# Editing a minibinder against a Hahella DUF4279 protein

The target is a DUF4279 domain-containing protein from an unclassified Hahella, possibly just one domain of it.

Target sequence: MEEGYYFCYMVSLRIIGDIEHFDEITKVVGVKPTYSHKKGDKRSPRSKPFERDVWIYKPEIDEHKPLAEHLDSLWATVSANVENIKALKEKLKVDIFCGYRSDCDHAGFDVPYQSLTIFQALEVPFSVSVIVIRPD

Starting binder, 88 residues: GIVDLDDVSPEIREIARRALRRMLSALEAYEDELGGAGRAIEGRLRHDGRLLRVTLVRAPDDDDIVFIIIERPDGTLIATVRVRVEDD

Predicted starting complex, target first:
Amino acid sequence: MEEGYYFCYMVSLRIIGDIEHFDEITKVVGVKPTYSHKKGDKRSPRSKPFERDVWIYKPEIDEHKPLAEHLDSLWATVSANVENIKALKEKLKVDIFCGYRSDCDHAGFDVPYQSLTIFQALEVPFSVSVIVIRPD
Amino acid sequence: GIVDLDDVSPEIREIARRALRRMLSALEAYEDELGGAGRAIEGRLRHDGRLLRVTLVRAPDDDDIVFIIIERPDGTLIATVRVRVEDD
């Protein structure tokens, strides 16, 4: 039996909108997407069609590792292309999704300031999705 | 193997129903935020004093089907339950 609380973190770079050429986004960002879909595609045969094109890169970091490790991995991956990625914002939505899940309703986390560089560089908000799922 | 909710033991059925009650809306939230990349969510659920690892996974070809994977904390599989969750 594991004592203590459960914590899970994730980070994704998201590019959303009317994407004419996915390969151009991939070239701009410098890595292949870990997920993408086109407007009109379906998640499954019975689902509603997607309303927008989506390009997402999610670092392959264990979800139980601290948020900073996810952010550092993302920064290491895209830092050489920051200005080109930032330019995408003229026509597309570019943001960073941060997820935090826990079974503790009174916890928090720290992010060292060095791990926040990507938000300043891309000029996007540090936004965190918080989900608490208590086990009892 | 994968077993329908109506065919599992009463204990497994109770665990699966609690998992749906507590975690399905979180799965849906991730699906909205991540699109196809958000088709699974893991959490923990206490049953009879034991802490279980539970993962909900949306079926790849049917949005009305969710799989509930119930494991011991060390990853040992206890059950995989198939549930129709009709969302309309």
């Amino acid at each position: 039996m594991e004592e203590g609380y459960y914590f899970c973190y994730m980070v994704s770079l998201r590019i959303i909108g009317d994407i004419e050429h996915f390969d151009e986004i991939t070239k701009v960002v410098g890595v292949k997407p870990t997920y993408s879909h086109k407007k009109g595609d379906k998640r499954s045969p019975r689902s509603k069609p997607f309303e927008r094109d989506v390009w997402i890169y999610k670092p392959e970091i264990d979800e139980h590792k601290p948020l900073a490790e996810h952010l550092d991995s993302l920064w290491a991956t895209v830092s050489a292309n920051v200005e080109n990625i930032k330019a995408l914002k003229e026509k597309l939505k570019v943001d960073i999704f941060c997820g935090y899940r826990s079974d503790c309703d009174h916890a928090g986390f720290d992010v060292p300031y060095q791990s926040l560089t990507i938000f300043q560089a891309l000029e996007v908000p540090f936004s965190v999705s918080v989900i608490v799922i208590r086990p009892d | 193997g994968i077993v329908d909710l109506d065919d599992v033991s009463p204990e497994i059925r109770e665990i699966a129903r609690r998992a749906l009650r507590r975690m399905l809306s979180a799965l849906e939230a991730y699906e909205d935020e991540l699109g196809g990349a958000g088709r699974a969510i893991e959490g923990r659920l206490r049953h009879d004093g034991r802490l279980l690892r539970v993962t909900l996974v949306r079926a790849p070809d049917d949005d009305d089907i969710v799989f509930i994977i119930i494991e011991r904390p060390d990853g040992t599989l206890i059950a995989t339950v198939r549930v129709r969750v009709e969302d309309d």

The binder's first helix lies across the target's strands, with Met23, Ala26, Tyr30 and Leu34 meeting target Met10, Phe97, Ile131 and Ile133. The binder's first strand runs past target Tyr6 and Arg101 to the target's tail, which ends at Asp136, while an acidic binder loop faces target Arg43 and Arg46.

Every structure and every effect on binding here is a computer prediction, with nothing measured. Each variant is compared with the baseline, the best design so far.

## Ile41Leu

What happens when binder Ile41, which rests against target Arg101, becomes leucine? Predicted affinity is about the same, and the baseline stays. Leucine makes the same contact, so either branching pattern seems to fit.

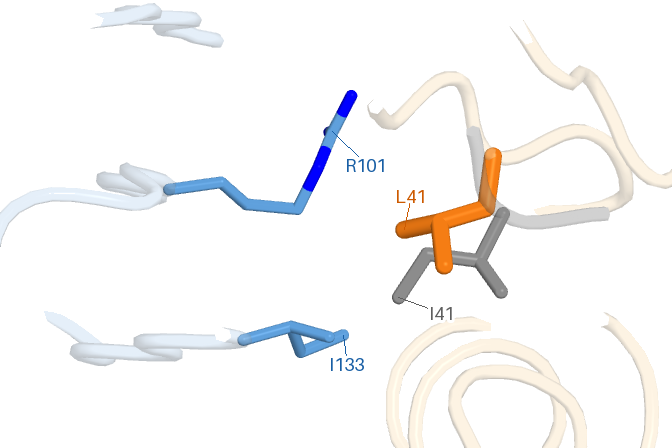
Ile41Leu near target Arg101 and Ile133, with the old side chain gray, the new one orange and target residues blue. Each close-up shows one of several predicted models, with close polar atoms joined by dashes; some don't hold up in repeat predictions, and the text doesn't count them.

## Glu42His

Binder Glu42 touches target Tyr6, and its backbone hydrogen-bonds to Tyr6 and target Arg101. How does histidine compare? Computed binding holds level, and the edit is set aside. His42 lacks those bonds but still lies against Tyr6, and new bonds from the binder's helix may offset the losses.

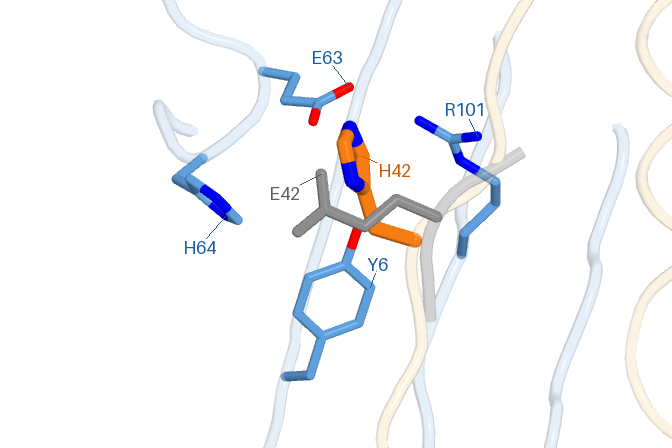
Glu42His with target Tyr6, Glu63, His64 and Arg101.

## Asp63Gln

Binder Asp63 forms a salt bridge with target Arg43, hydrogen-bonds to target Ser44 and touches target Ser47. What does glutamine do here? The modelled interaction hardly changes, so aspartate stays. Gln63 simply leans on Arg43 and Ser44, suggesting that the charge pair adds little.

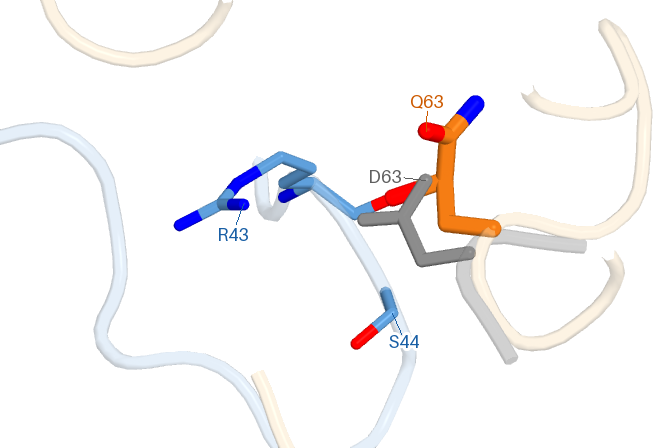
Asp63Gln with target Arg43 and Ser44, the old binder laid onto the new pose.

## Arg22Lys

How does lysine fare in place of binder Arg22, which hydrogen-bonds to the backbone of target Arg134, Pro135 and Asp136? The variant is predicted to bind more tightly and becomes the baseline. Lys22 keeps the bonds to Arg134 and Asp136 and adds contact with target Ile133, while binder Glu42 gains a bond to target Tyr6. The slimmer side chain may fit better beside the tail.

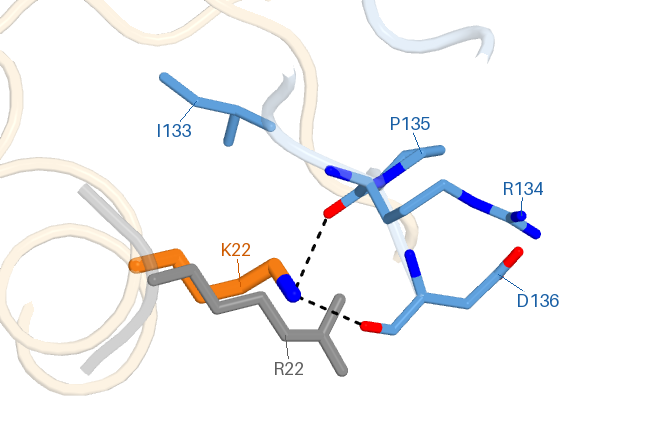
Arg22Lys with target Ile133, Arg134, Pro135 and Asp136.

## Val83Ala

Binder Val83, in the fourth strand, has no lasting target contact. What comes of trimming it to alanine? Computed binding stays much as it was, as does the baseline. Alanine is also clear of the interface.

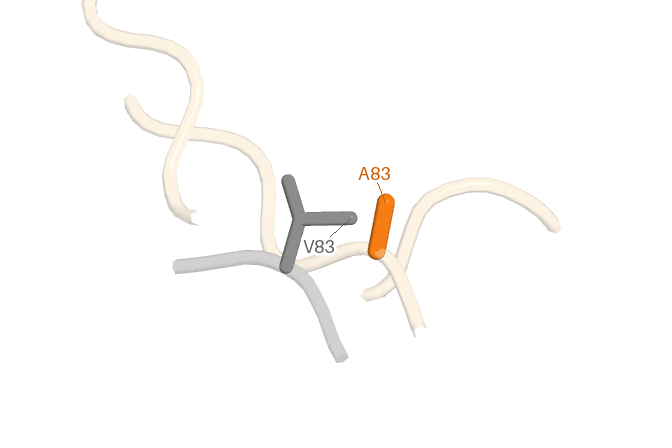
Val83Ala, with no target residue close enough to draw.

## Arg18His

Binder Arg18 reaches from the helix to hydrogen-bond with the backbone of target Pro135. What if it becomes histidine? Predicted affinity falls, and the edit is dropped. His18 makes no consistent contact, probably because it is too short, and binder Lys22 loses touch with target Ile133.

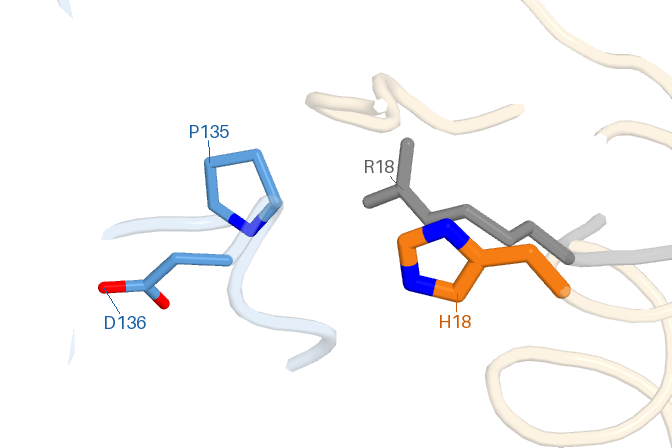
Arg18His with target Pro135 and Asp136.

## Ala26Asp

What is the effect of aspartate at binder Ala26, which sits against target Ile131? This variant is a poorer predicted binder, so alanine remains. Asp26 still meets Ile131, but a charge against a hydrocarbon side chain likely gives up water without finding a partner. Binder Glu42 also loses hydrogen bonds to target Tyr6 and Arg101.

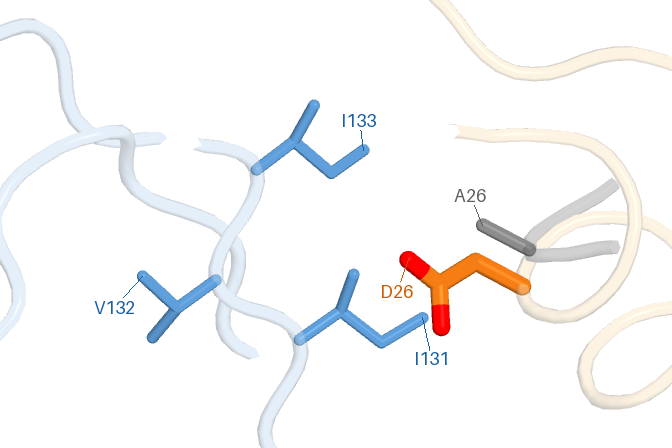
Ala26Asp with target Ile131, Val132 and Ile133.

## Arg44Val

Binder Arg44 lies along target Tyr6, hydrogen-bonds to the backbone of target Gly4 and forms a salt bridge with target Asp103. How does valine do? The modelled interaction gets much weaker, and arginine is retained. Val44 keeps only the Tyr6 contact, which suggests that arginine's charged, hydrogen-bonding tip matters greatly here.

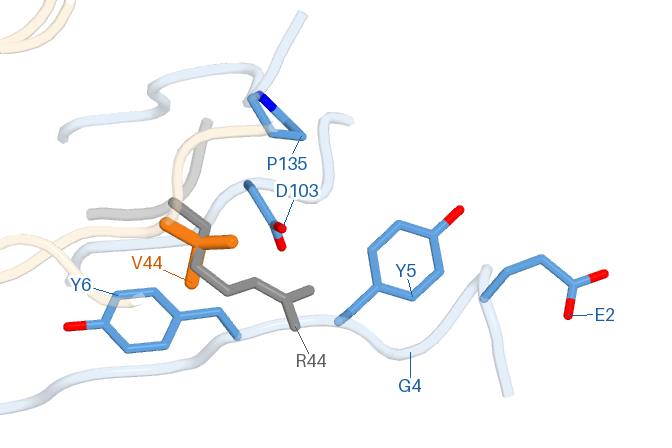
Arg44Val with target Glu2, Gly4, Tyr5, Tyr6, Asp103 and Pro135.

## Asp87Glu

What follows from lengthening binder Asp87, which only grazes target Arg46 and Ser47, to glutamate? Predicted affinity is essentially unchanged, and the baseline stands. Glu87 finds no regular partner, so the extra reach appears to go unused.

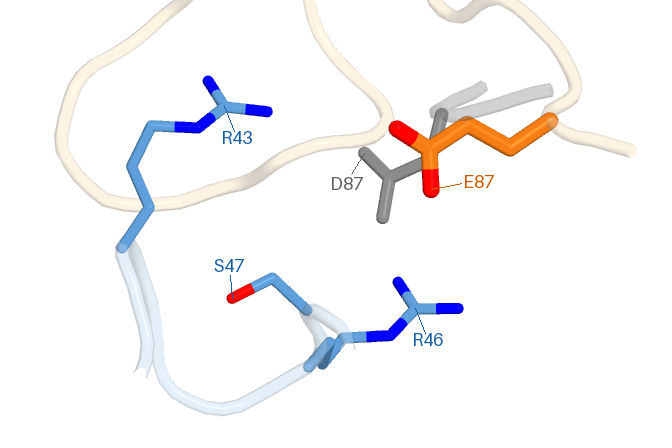
Asp87Glu with target Arg43, Arg46 and Ser47.

## Asp63Val

In the current baseline, binder Asp63 touches target Arg43 and hydrogen-bonds to target Ser44 and Ser47. What does valine change? Computed binding is about even, and the edit is not kept. Val63 only brushes those residues. Together with the glutamine variant, this suggests a tolerant position.

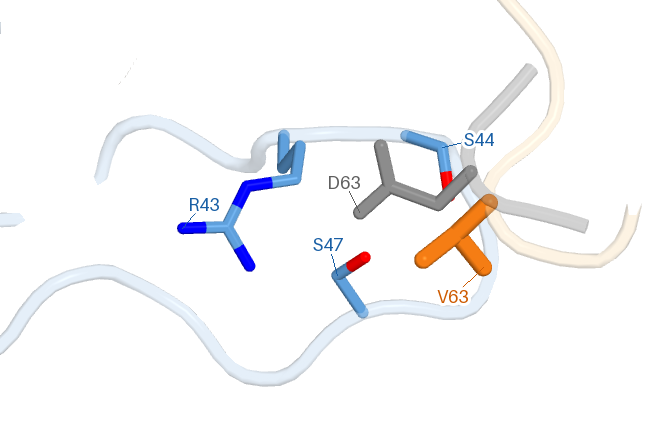
Asp63Val with target Arg43, Ser44 and Ser47.

## Glu33Tyr

Binder Glu33 touches target Phe97 and holds target Arg14 through a salt bridge and a backbone hydrogen bond. How does tyrosine compare? It is predicted to bind about as tightly, leaving the baseline in place. Tyr33 keeps the backbone bond and lies against Phe97 and target Ser129, perhaps making up for the lost salt bridge.

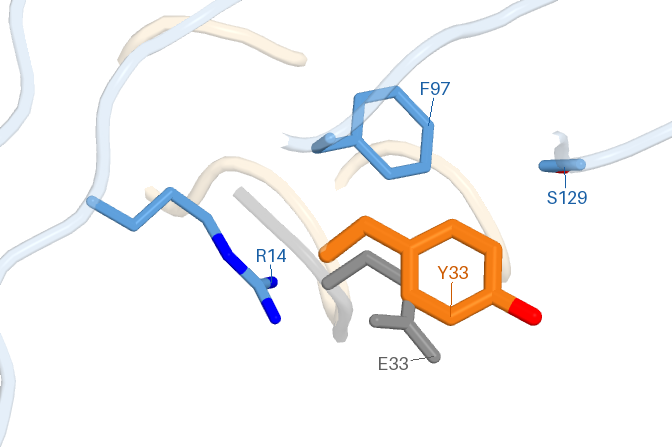
Glu33Tyr with target Arg14, Phe97 and Ser129.

## Leu45Arg

What happens when binder Leu45, in faint contact with target Pro135, becomes arginine? Computed binding goes up, and this variant becomes the baseline. Arg45 rests on Pro135 and hydrogen-bonds to the backbone of target Arg134, Pro135 and Asp136. Binder Arg18 and Lys22 give up contacts there, so the new arginine seems to take over their hold on the tail.

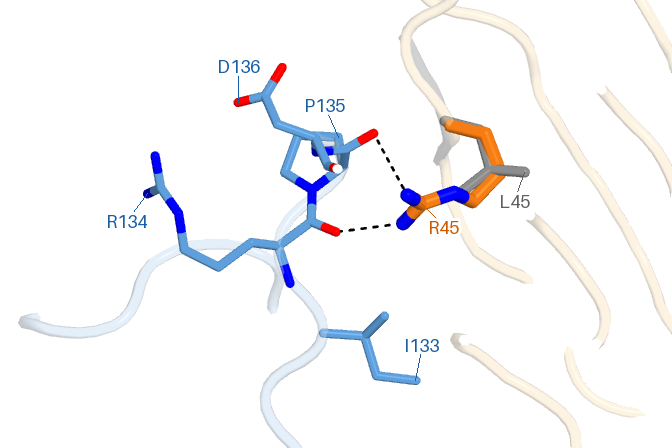
Leu45Arg with target Ile133, Arg134, Pro135 and Asp136.

## Glu42Arg

Binder Glu42 now touches and hydrogen-bonds to target Tyr6, with a backbone bond to target Arg101. What does reversing its charge do? The variant is predicted to bind more weakly and is discarded. Arg42 keeps only the backbone bond. Since histidine stayed against Tyr6 at no apparent cost, losing that contact may be the cause, or placing a positive charge near Arg101.

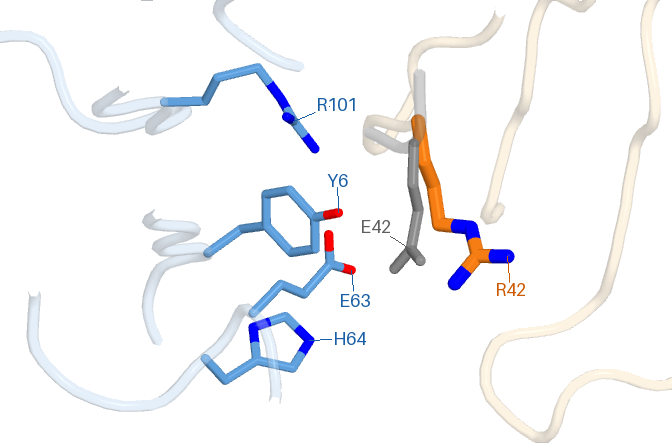
Glu42Arg with target Tyr6, Glu63, His64 and Arg101.

## Leu34Asn

How does asparagine fare at binder Leu34, which nestles against target Met10 and Phe97? Predicted affinity falls sharply, so leucine stays. Asn34 merely skims target Met10, Tyr35 and Ile56, and neighbouring helix contacts shift, including the loss of binder Glu33's salt bridge to target Arg14. A small polar group probably cannot fill this hydrophobic patch.

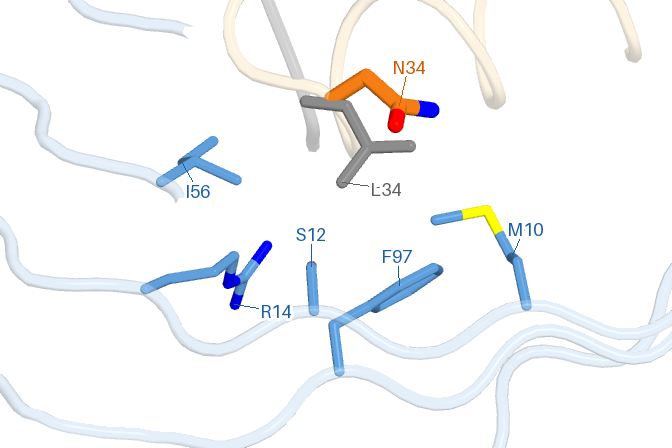
Leu34Asn with target Met10, Ser12, Arg14, Ile56 and Phe97.

## Leu34Met

And what if binder Leu34, against the same target Met10 and Phe97, becomes methionine? Computed binding goes down, though less than with asparagine, and the baseline holds. Met34 touches both residues, but binder Tyr30 loses contact with target Phe97 and Arg101. Leucine's branched shape may therefore matter as well as its hydrophobicity.

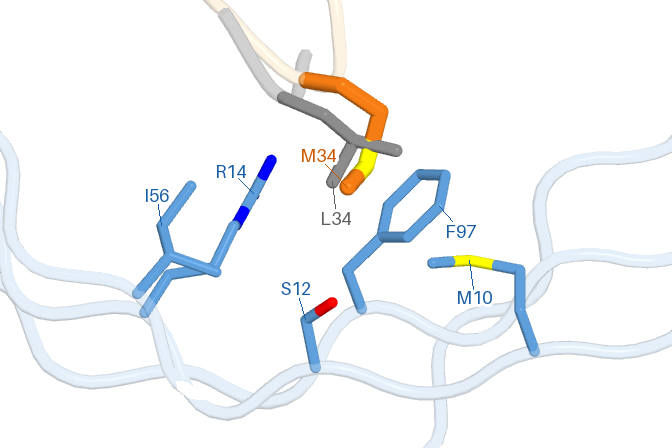
Leu34Met with target Met10, Ser12, Arg14, Ile56 and Phe97.

## Val85Glu

Binder Val85 sits in a loop with no persistent target contact. What does glutamate do there? The modelled interaction gets stronger, and the edit joins the baseline. Glu85 makes no lasting contact either, so any explanation is indirect. Binder Asp87 gains a salt bridge with target Arg46, and binder Arg84 no longer sits near that like charge. Added negative charge may suit this basic target loop.

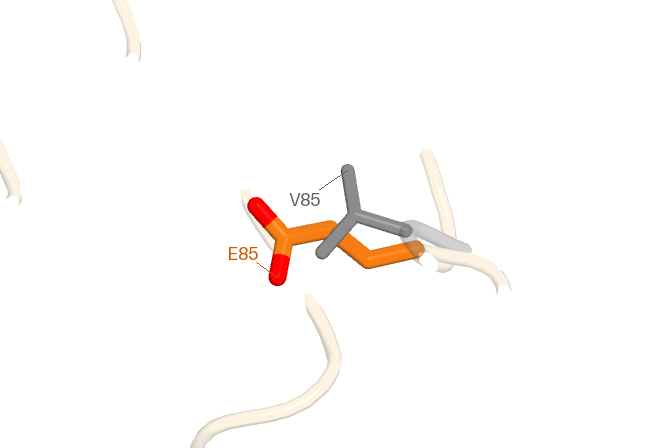
Val85Glu, with no target residue near enough to be shown.

## Arg45Ala

What comes of alanine at binder Arg45, which touches target Pro135 and hydrogen-bonds to the tail's backbone? The variant is a far poorer predicted binder, and arginine stays. Ala45 hardly reaches Pro135. Binder Lys22 picks up bonds to target Arg134, Pro135 and Asp136, but apparently cannot compensate. Like the comparison with leucine, this points to the value of a long hydrogen-bond donor here.

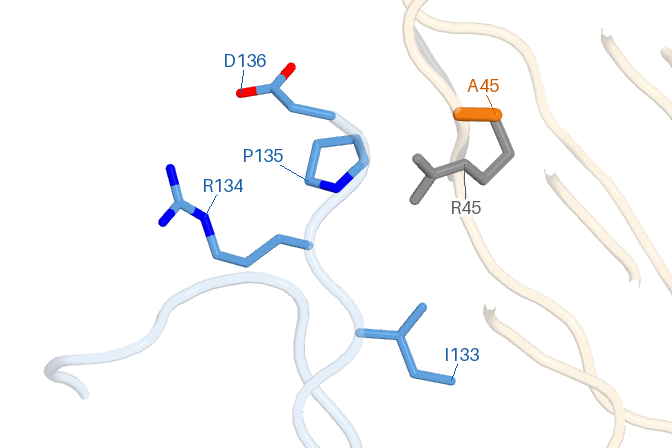
Arg45Ala with target Ile133, Arg134, Pro135 and Asp136.

## The resulting design

The best design carries Arg22Lys, Leu45Arg and Val85Glu. It is predicted to bind far more tightly than the start, and its interface is modelled with confidence.

Final sequence: GIVDLDDVSPEIREIARRALRKMLSALEAYEDELGGAGRAIEGRRRHDGRLLRVTLVRAPDDDDIVFIIIERPDGTLIATVRVREEDD

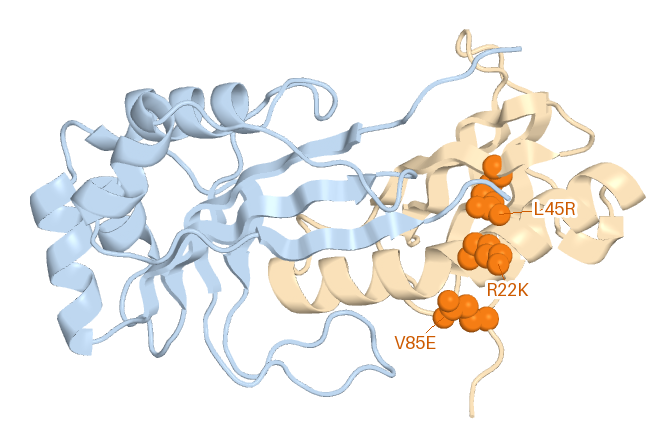
The final complex, with the target pale blue, the binder pale orange and side chains that differ from the start as orange spheres.

## What does this target want from a binder?

The predictions favor a snug hydrophobic helix face, with leucine at binder position 34 against target Met10, Ile56 and Phe97, and alanine rather than aspartate at 26 against target Ile131. Binder Met23 and Tyr30 complete that face, though neither was varied.

On the binder's first strand, they favor arginine at 44 for target Gly4 and Asp103, arginine at 45 for the tail's backbone, and glutamate or histidine at 42 against target Tyr6. Before Arg45 arrived, binder Lys22 and Arg18 were the preferred partners for the tail. Glutamate at binder 85 appears to help indirectly, while binder positions 33, 41, 63, 83 and 87 tolerate the edits tried.

The predictions argue against polar or charged groups at binder 26 and 34, methionine at 34, arginine at 42, and short side chains in place of the arginines that reach the target's backbone.